User: An arginine in a loop stands out at this site, among mostly uncharged side chains. The target is a restriction endonuclease from Mycobacteriaceae.

Target sequence: MMRESAADRRFWRLGAALAGVAGVLTLVATHRNMLWAGLIADAVLFAAWAGLPYWVEARRAARYVRSGLRDIDAMTGDDFESYVAAKLRGAGYRVAMTRATGDFGVDLIARKGKERLAVQCKRHGRRVGAAAVQQVVAGSLLHGCTSTMVVSNQEFTPAAVQLAHVHACELVGRDRLPSWARR

Starting minibinder: SEIERLEEELDEKAWEYIKLLKELEKAGGKDRAEIIKKMREVAKVFNKLLKELEKAEREEAAQ

Modelled complex:
């Protein structure tokens, strides 16, 4: 069930107010046979209002993608989680952060269609081991996820790769990270 | 460091578990019970080390 916040209500109320103003402008235009101009203006305002949240998120995602690996290595863990969330949102996922209480090895939950993906984000100074794989797999059970993923700015150890294969856990490492964003 | 040591130990136990899993796929009859017993012991040690790692990571993050 979708939950609307007070900010969401103000967003919809702003949309309604803009529709009202556009309606008045359309009525004024009818006497001069300008009805098509009014309808076009209404369509433009609605498209801008409806598209603005998506455009802002798309520009944020594009900025992170163009930053490249050196900027990723300089990120804090929280910034890395936001970067990964932005990439998943760009791929069409609805992403929720889970850090408010009890991590259980899952930093993000991403949903698209029937898929409920548990994601652990590891910004590391060294290769990521089997622990990260087991943590996300265990945490996915607690969150009722259908699939699991570990994302890192580093490579994975051979043990992590084999354990991920056993659990069907997707690994996104240093060499895949830039191209992964272009899906 | 302790986190690095724990991560290495966890990788070693993951290899042991995967090796036993492959042995189980080949085994028949009574050999399967012994392999399953070894797998439980490896998983128990792995989970203990994982809890130690999680504690160490929480303590480092709190600093």
């Amino acid at each position: 069930m979708m939950r609307e916040s007070a900010a969401d209500r103000r967003f919809w109320r702003l949309g309604a107010a803009l529709a009202g103003v556009a309606g008045v402008l359309t009525l004024v235009a009818t006497h001069r046979n300008m009805l098509w101009a009014g309808l076009i203006a209404d369509a433009v305002l609605f498209a801008a209002w409806a598209g603005l949240p998506y455009w802002v998120e798309a520009r944020r995602a594009a900025r992170y993608v163009r930053s490249g690996l050196r900027d990723i290595d300089a990120m804090t863990g929280d910034d890395f989680e936001s970067y990964v969330a932005a990439k998943l949102r760009g791929a069409g996922y609805r992403v929720a952060m889970t850090r408010a209480t009890g991590d259980f090895g899952v930093d993000l939950i991403a949903r698209k269609g029937k898929e409920r993906l548990a994601v652990q984000c590891k910004r590391h100074g060294r290769r990521v081991g089997a622990a990260a794989v087991q943590q996300v797999v265990a945490g996915s059970l607690l969150h009722g996820c259908t699939s699991t993923m570990v994302v890192s700015n580093q490579e994975f150890t051979p043990a992590a790769v084999q354990l991920a294969h056993v659990h069907a856990c997707e690994l996104v490492g240093r060499d895949r990270l830039p191209s992964w964003a272009r899906r | 460091s302790e986190i690095e040591r724990l991560e290495e130990e966890l990788d070693e136990k993951a290899w042991e578990y995967i090796k036993l899993l492959k042995e189980l796929e080949k085994a028949g009859g009574k050999d399967r019970a012994e392999i399953i017993k070894k797998m439980r012991e490896v998983a128990k040690v792995f989970n203990k080390l994982l809890k130690e790692l999680e504690k160490a990571e929480r303590e480092e993050a709190a600093q």

How do they meet?

Advisor: Two binder helices lie against the target's helices and loops, near that arginine, Arg126. All structures and binding outcomes here are computed predictions, not measurements. Each trial mutates the running best, initially the starting binder.

User: True or false: A14V makes the binder a weaker binder.

Advisor: True, it is predicted to be far weaker, with no reliable bound pose. Ala14, in the first helix, only grazes the target's Ala130 and Ala159. A branched valine probably needs more room than that gap offers.

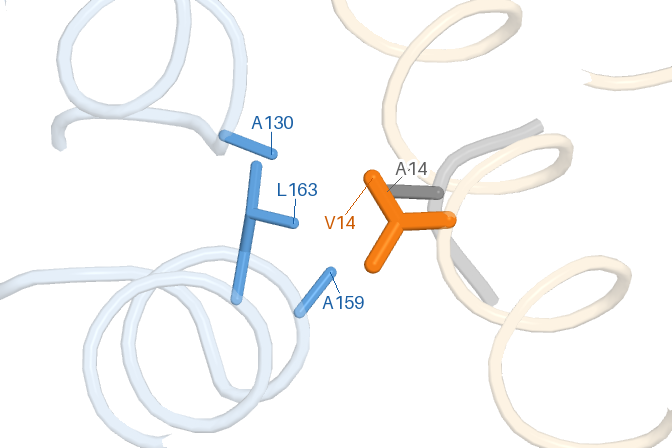
A14V near the target's Ala130, Ala159 and Leu163, with the old side chain gray, the new one orange and target residues blue. Here and below, any dashes link polar atoms that lie close in one sampled model; the description keeps to bonds found in a majority of the models.

User: Does A43M weaken or strengthen binding?

Advisor: It strengthens predicted binding and is carried forward. Neither alanine nor methionine at this second-helix position holds a steady target contact, so the contacts don't explain the gain.

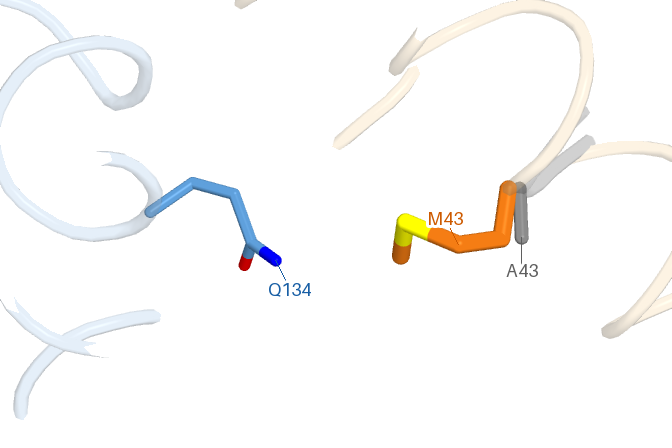
A43M beside the target's Gln134.

User: Could I18A weaken the interaction?

Advisor: Yes, it likely weakens it greatly. Ile18, in the first helix, rests against the target's Gln162 and Leu163, and the alanine variant has no dependable pose. In this design, the shorter side chain may leave too little packing.

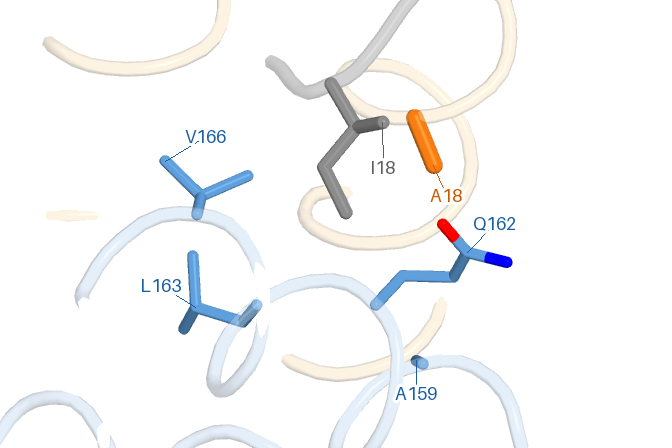
I18A with the target's Ala159, Gln162, Leu163 and Val166.

User: How does D11L change affinity?

Advisor: It is predicted to lower it sharply, leaving the pose uncertain. Asp11, in the first helix, hydrogen-bonds to the target's Thr157 and Ala130 backbone, and packs against Thr157 and Ala159. Leucine is similar in size, but its side chain cannot make those bonds.

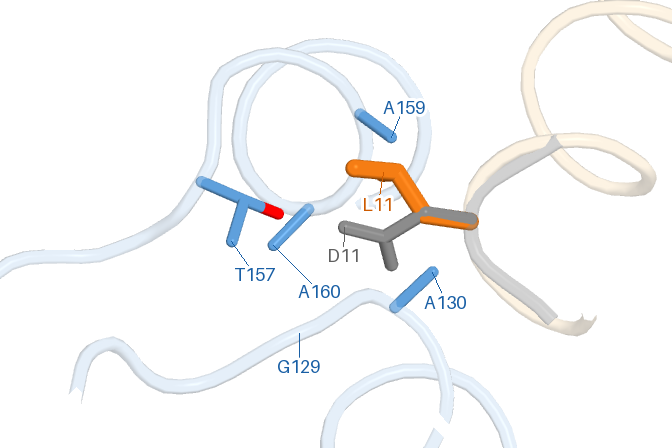
D11L, laid onto the earlier pose, near the target's Ala130, Thr157 and Ala159.

User: Does the variant with L21F and A33K bind more tightly than the running best?

Advisor: Yes, it is modelled as tighter, and both mutations stay. Phe21, in the first helix, meets the target's Val166 as leucine does, while the binder's Tyr17 gains packing on the target's Leu163. Position 33, in the second helix, has no lasting contact either way. The larger ring may cover the nonpolar patch better, but neither mutation is tested alone.

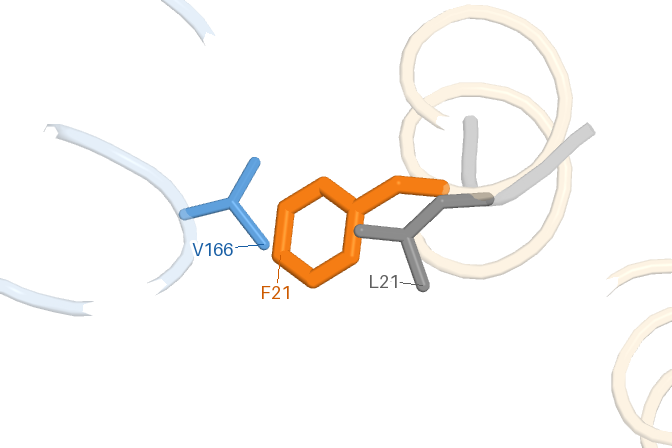
L21F beside the target's Val166.

User: Choose one label for F46H with E57K: beneficial, detrimental, or neutral.

Advisor: Strongly detrimental in the prediction, with no convincing pose. In the second helix, Phe46 lies against the target's Ala130 and Gln134, and Glu57 brushes its Lys122. A more polar ring could pack poorly, or the new lysine could repel Lys122.

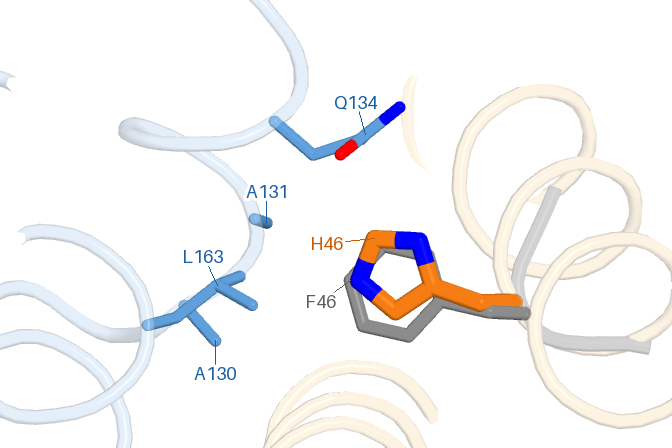
F46H, laid onto the earlier pose, near the target's Ala130, Ala131, Gln134 and Leu163.

User: True or false: E7Y, W15F and Y17H together make a weaker binder.

Advisor: True, predicted binding falls steeply and the pose is unresolved. In the first helix, Glu7 forms a salt bridge with the target's Arg126, Trp15 covers its Pro158, Ala159 and Gln162, and Tyr17 meets its Leu163. Losing the charge or shrinking the rings could each contribute.

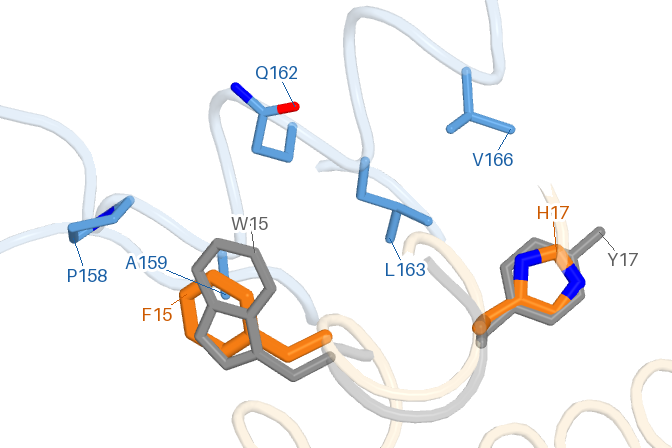
W15F and Y17H, laid onto the earlier pose, near the target's Pro158, Ala159, Gln162 and Leu163.

User: Do I3R, E4D and Y17H weaken or strengthen binding?

Advisor: They greatly weaken computed binding, and no trustworthy pose emerges. Early in the first helix, Ile3 grazes the target's Arg126 and Glu4 packs against it. Arg3 might repel it, and the shorter Asp4 might not reach it. Y17H also appears in the previous trial, so it is another suspect.

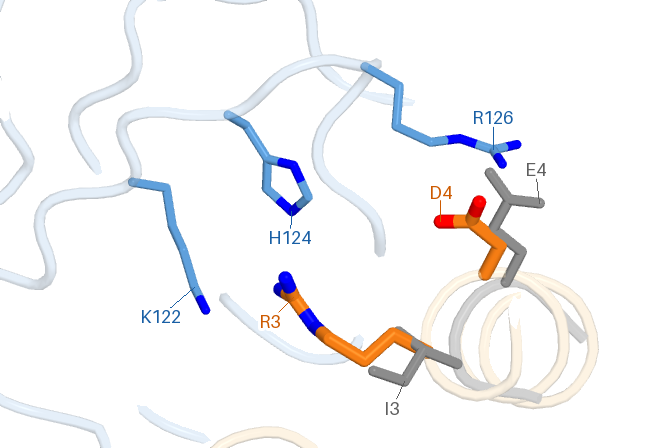
E4D and I3R near the target's Lys122, His124 and Arg126.

User: Could D11Q weaken the interaction?

Advisor: Yes, it likely weakens it severely, with no settled pose. Glutamine can hydrogen-bond, but it is longer than aspartate and uncharged. Together with D11L, this suggests that the target's Thr157 and Ala130 backbone suit a short carboxylate.

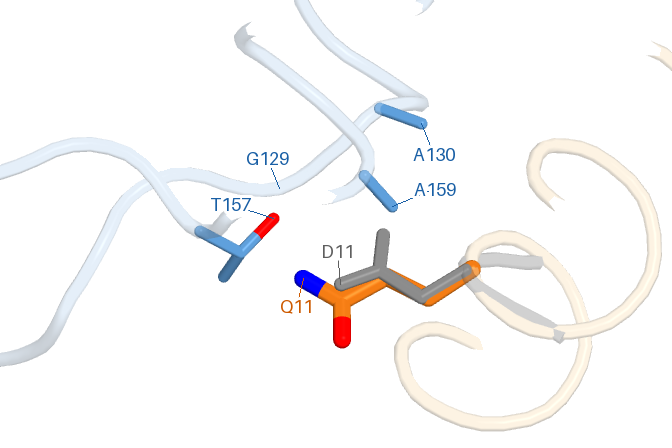
D11Q, laid onto the earlier pose, near the target's Gly129, Ala130, Thr157 and Ala159.

User: How does F46L change affinity?

Advisor: Predicted affinity stays about the same, so Phe46 remains. Leucine gives up the packing on the target's Ala130 and only skims Gln134. Meanwhile the binder's Leu10 gains packing on the target's Ala131, and its Asn47 hydrogen-bonds to Gln134, which may compensate.

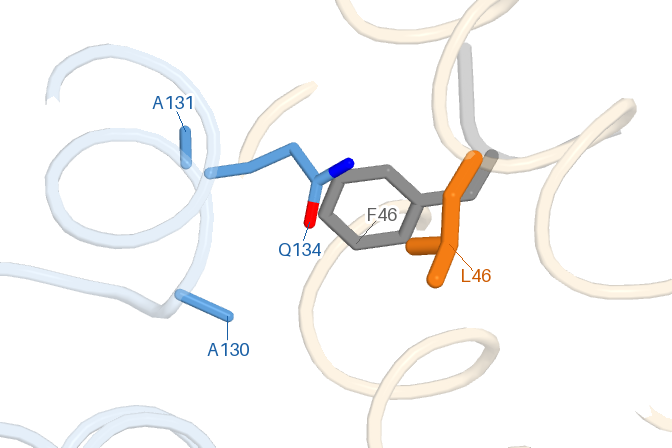
F46L with the target's Ala130, Ala131 and Gln134.

User: Does the variant with E7D, D11E and L50F bind more tightly than the running best?

Advisor: No, modelled binding is much weaker, without a credible pose. Both acids keep their charge but change reach, which could disturb Glu7's salt bridge and Asp11's hydrogen bonds. Leu50, in the second helix, nestles against the target's Ala131, Gln134 and Gln135, where a ring may be too bulky.

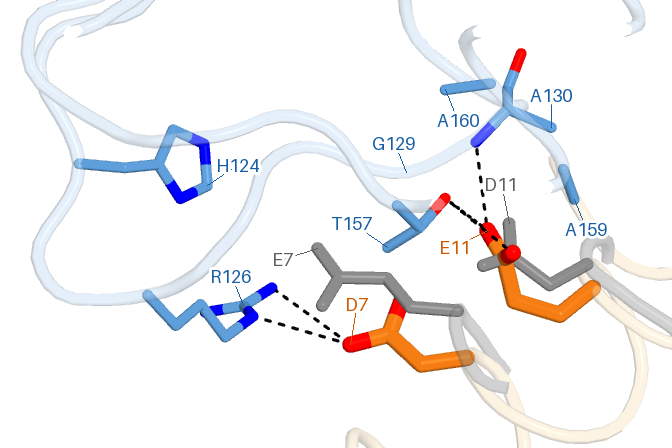
D11E and E7D near the target's Arg126, Ala130, Thr157 and Ala159.

User: Choose one label for W15L, I18A and N47L together: beneficial, detrimental, or neutral.

Advisor: Beneficial, as predicted, and all three are carried forward. Leu15 keeps the target's Ala159 and Gln162 but loses Pro158, while Ala18 keeps Gln162 but loses Leu163. Leu47, in the second helix, packs on the target's Gln134, which asparagine only brushes. The binder's Ala14 now packs on Leu163, and its Met43 on Gln134.

I18A alone is very costly in an earlier design, so its effect evidently depends on its surroundings. Two smaller side chains may let the first helix settle closer, though no single mutation can take the credit.

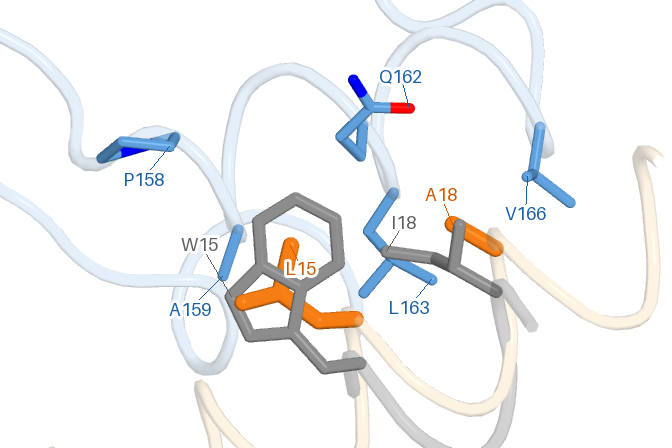
W15L and I18A with the target's Pro158, Ala159, Gln162 and Leu163.

User: True or false: E41G makes the binder a weaker binder.

Advisor: False; predicted binding barely shifts, and Glu41 stays. Glycine can destabilize a helix, but this second-helix position makes no steady target contact with either residue.

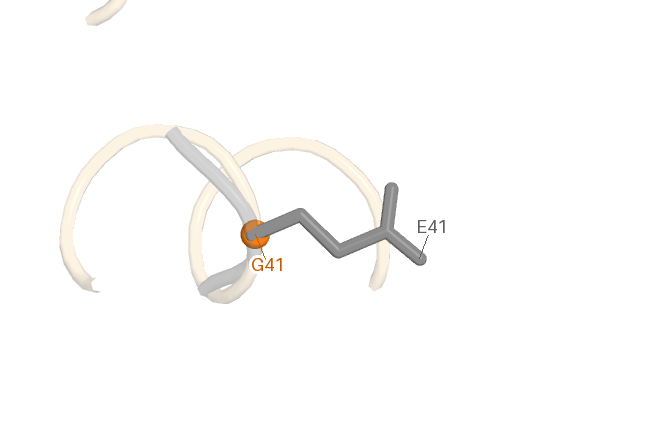
E41G, with no target residue close enough to draw.

User: Do K19R, K38Q and R40D weaken or strengthen binding?

Advisor: Neither; computed binding is about level, and they are not kept. Position 19 in the first helix and positions 38 and 40 in the second lack persistent target contacts before and after, which probably explains why even a charge reversal is tolerated.

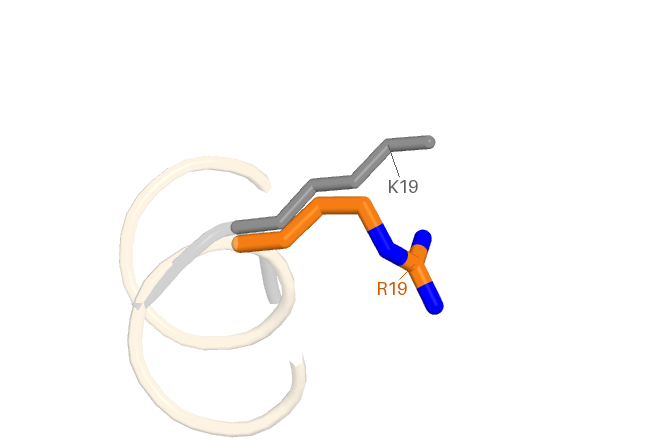
K19R, with no target residue near enough to show.

User: Could D11W, M43S and L50F weaken the interaction?

Advisor: Yes, they likely weaken it drastically, leaving no reliable pose. Tryptophan replaces Asp11's carboxylate with a bulky ring, serine probably cannot match Met43's packing on the target's Gln134, and Phe50 may crowd the same helix. Their shares can't be separated.

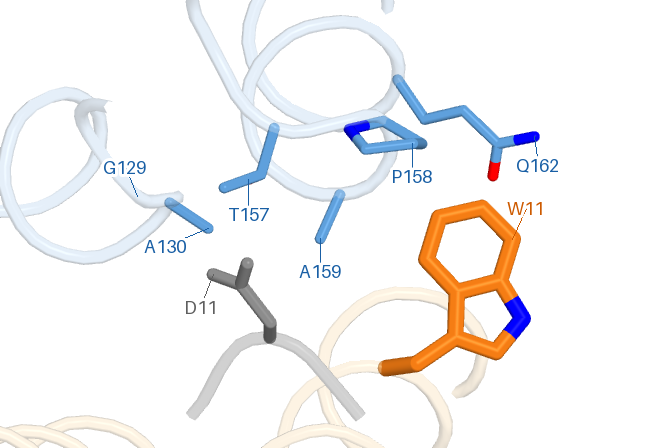
D11W near the target's Ala130, Thr157, Pro158 and Ala159.

User: How do K22N and L50Y change affinity?

Advisor: They are expected to lower it greatly, with the pose in doubt. Lys22, in the first helix, hydrogen-bonds to the target's Gln162, which asparagine may be too short to reach. Tyrosine may not fit Leu50's place against the target's Ala131, Gln134 and Gln135. Every variant with a ring at position 50 fares badly, though each carries other mutations.

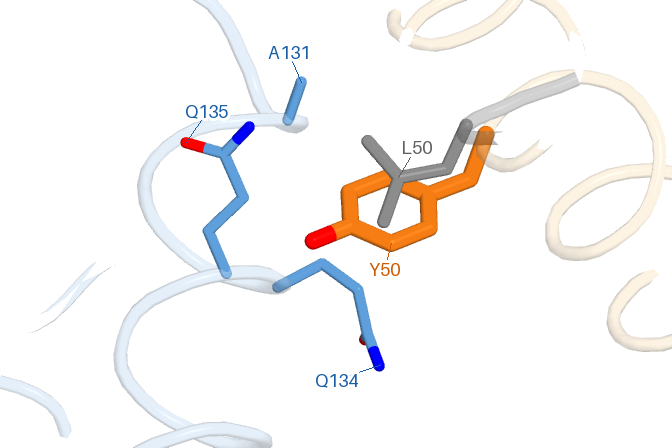
L50Y with the target's Ala131, Gln134 and Gln135.

User: Does the variant with E4K, Y17K and F21L bind more tightly than the running best?

Advisor: No, predicted binding is far weaker. Lys4 loses Glu4's light touch on the target's Arg126, and Lys17 loses Tyr17's packing on the target's Leu163 and Val166. Leu21 still meets Val166, but the binder's Ala14 no longer packs on Leu163. Uncovering that nonpolar patch is a plausible cause, though the mutations are not separated.

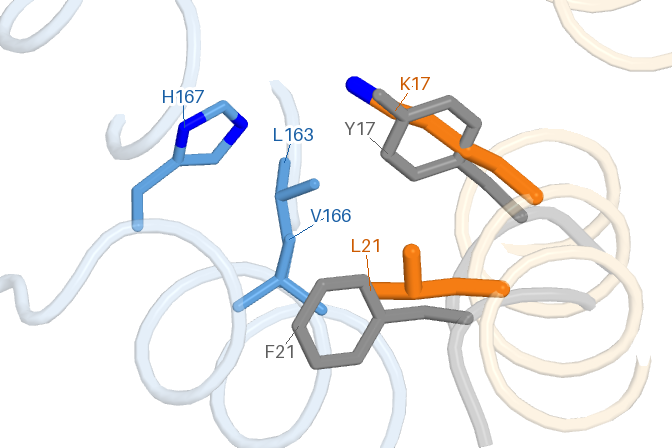
Y17K and F21L near the target's Leu163, Val166 and His167.

User: Which design is best overall?

Advisor: The one carrying W15L, I18A, L21F, A33K, A43M and N47L. It is predicted to bind far better than the start, with a confidently modelled interface.

Final sequence: SEIERLEEELDEKALEYAKLFKELEKAGGKDRKEIIKKMREVMKVFLKLLKELEKAEREEAAQ

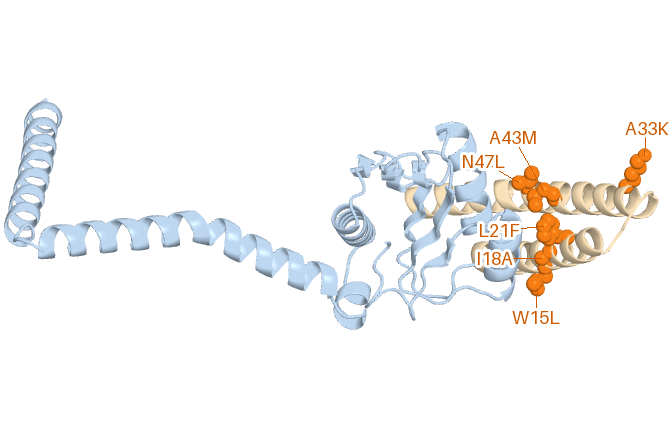
The final complex, with the target pale blue, the binder pale orange and side chains that differ from the start as orange spheres.

User: What does this target want from a binder?

Advisor: In the first helix, the predictions favor Asp11 bonded to the target's Thr157 and Ala130 backbone, a small Ala14, and Glu7 paired with the target's Arg126. Aromatic Tyr17 and Phe21 cover the target's Leu163 and Val166, while Leu15, Ala18 and a hydrogen-bonding Lys22 surround its Gln162.

In the second helix, they favor nonpolar Met43, Phe46, Leu47 and Leu50 around the target's Gln134, with Glu54 bonding to its Gln135. Leucine also serves at position 46.

They argue against replacing Asp11, enlarging Ala14, or trimming Ile18 on its own. Less certainly, since these mutations come only in combinations, they disfavor rings at position 50, histidine or lysine at 17, and positive charge near the target's Arg126.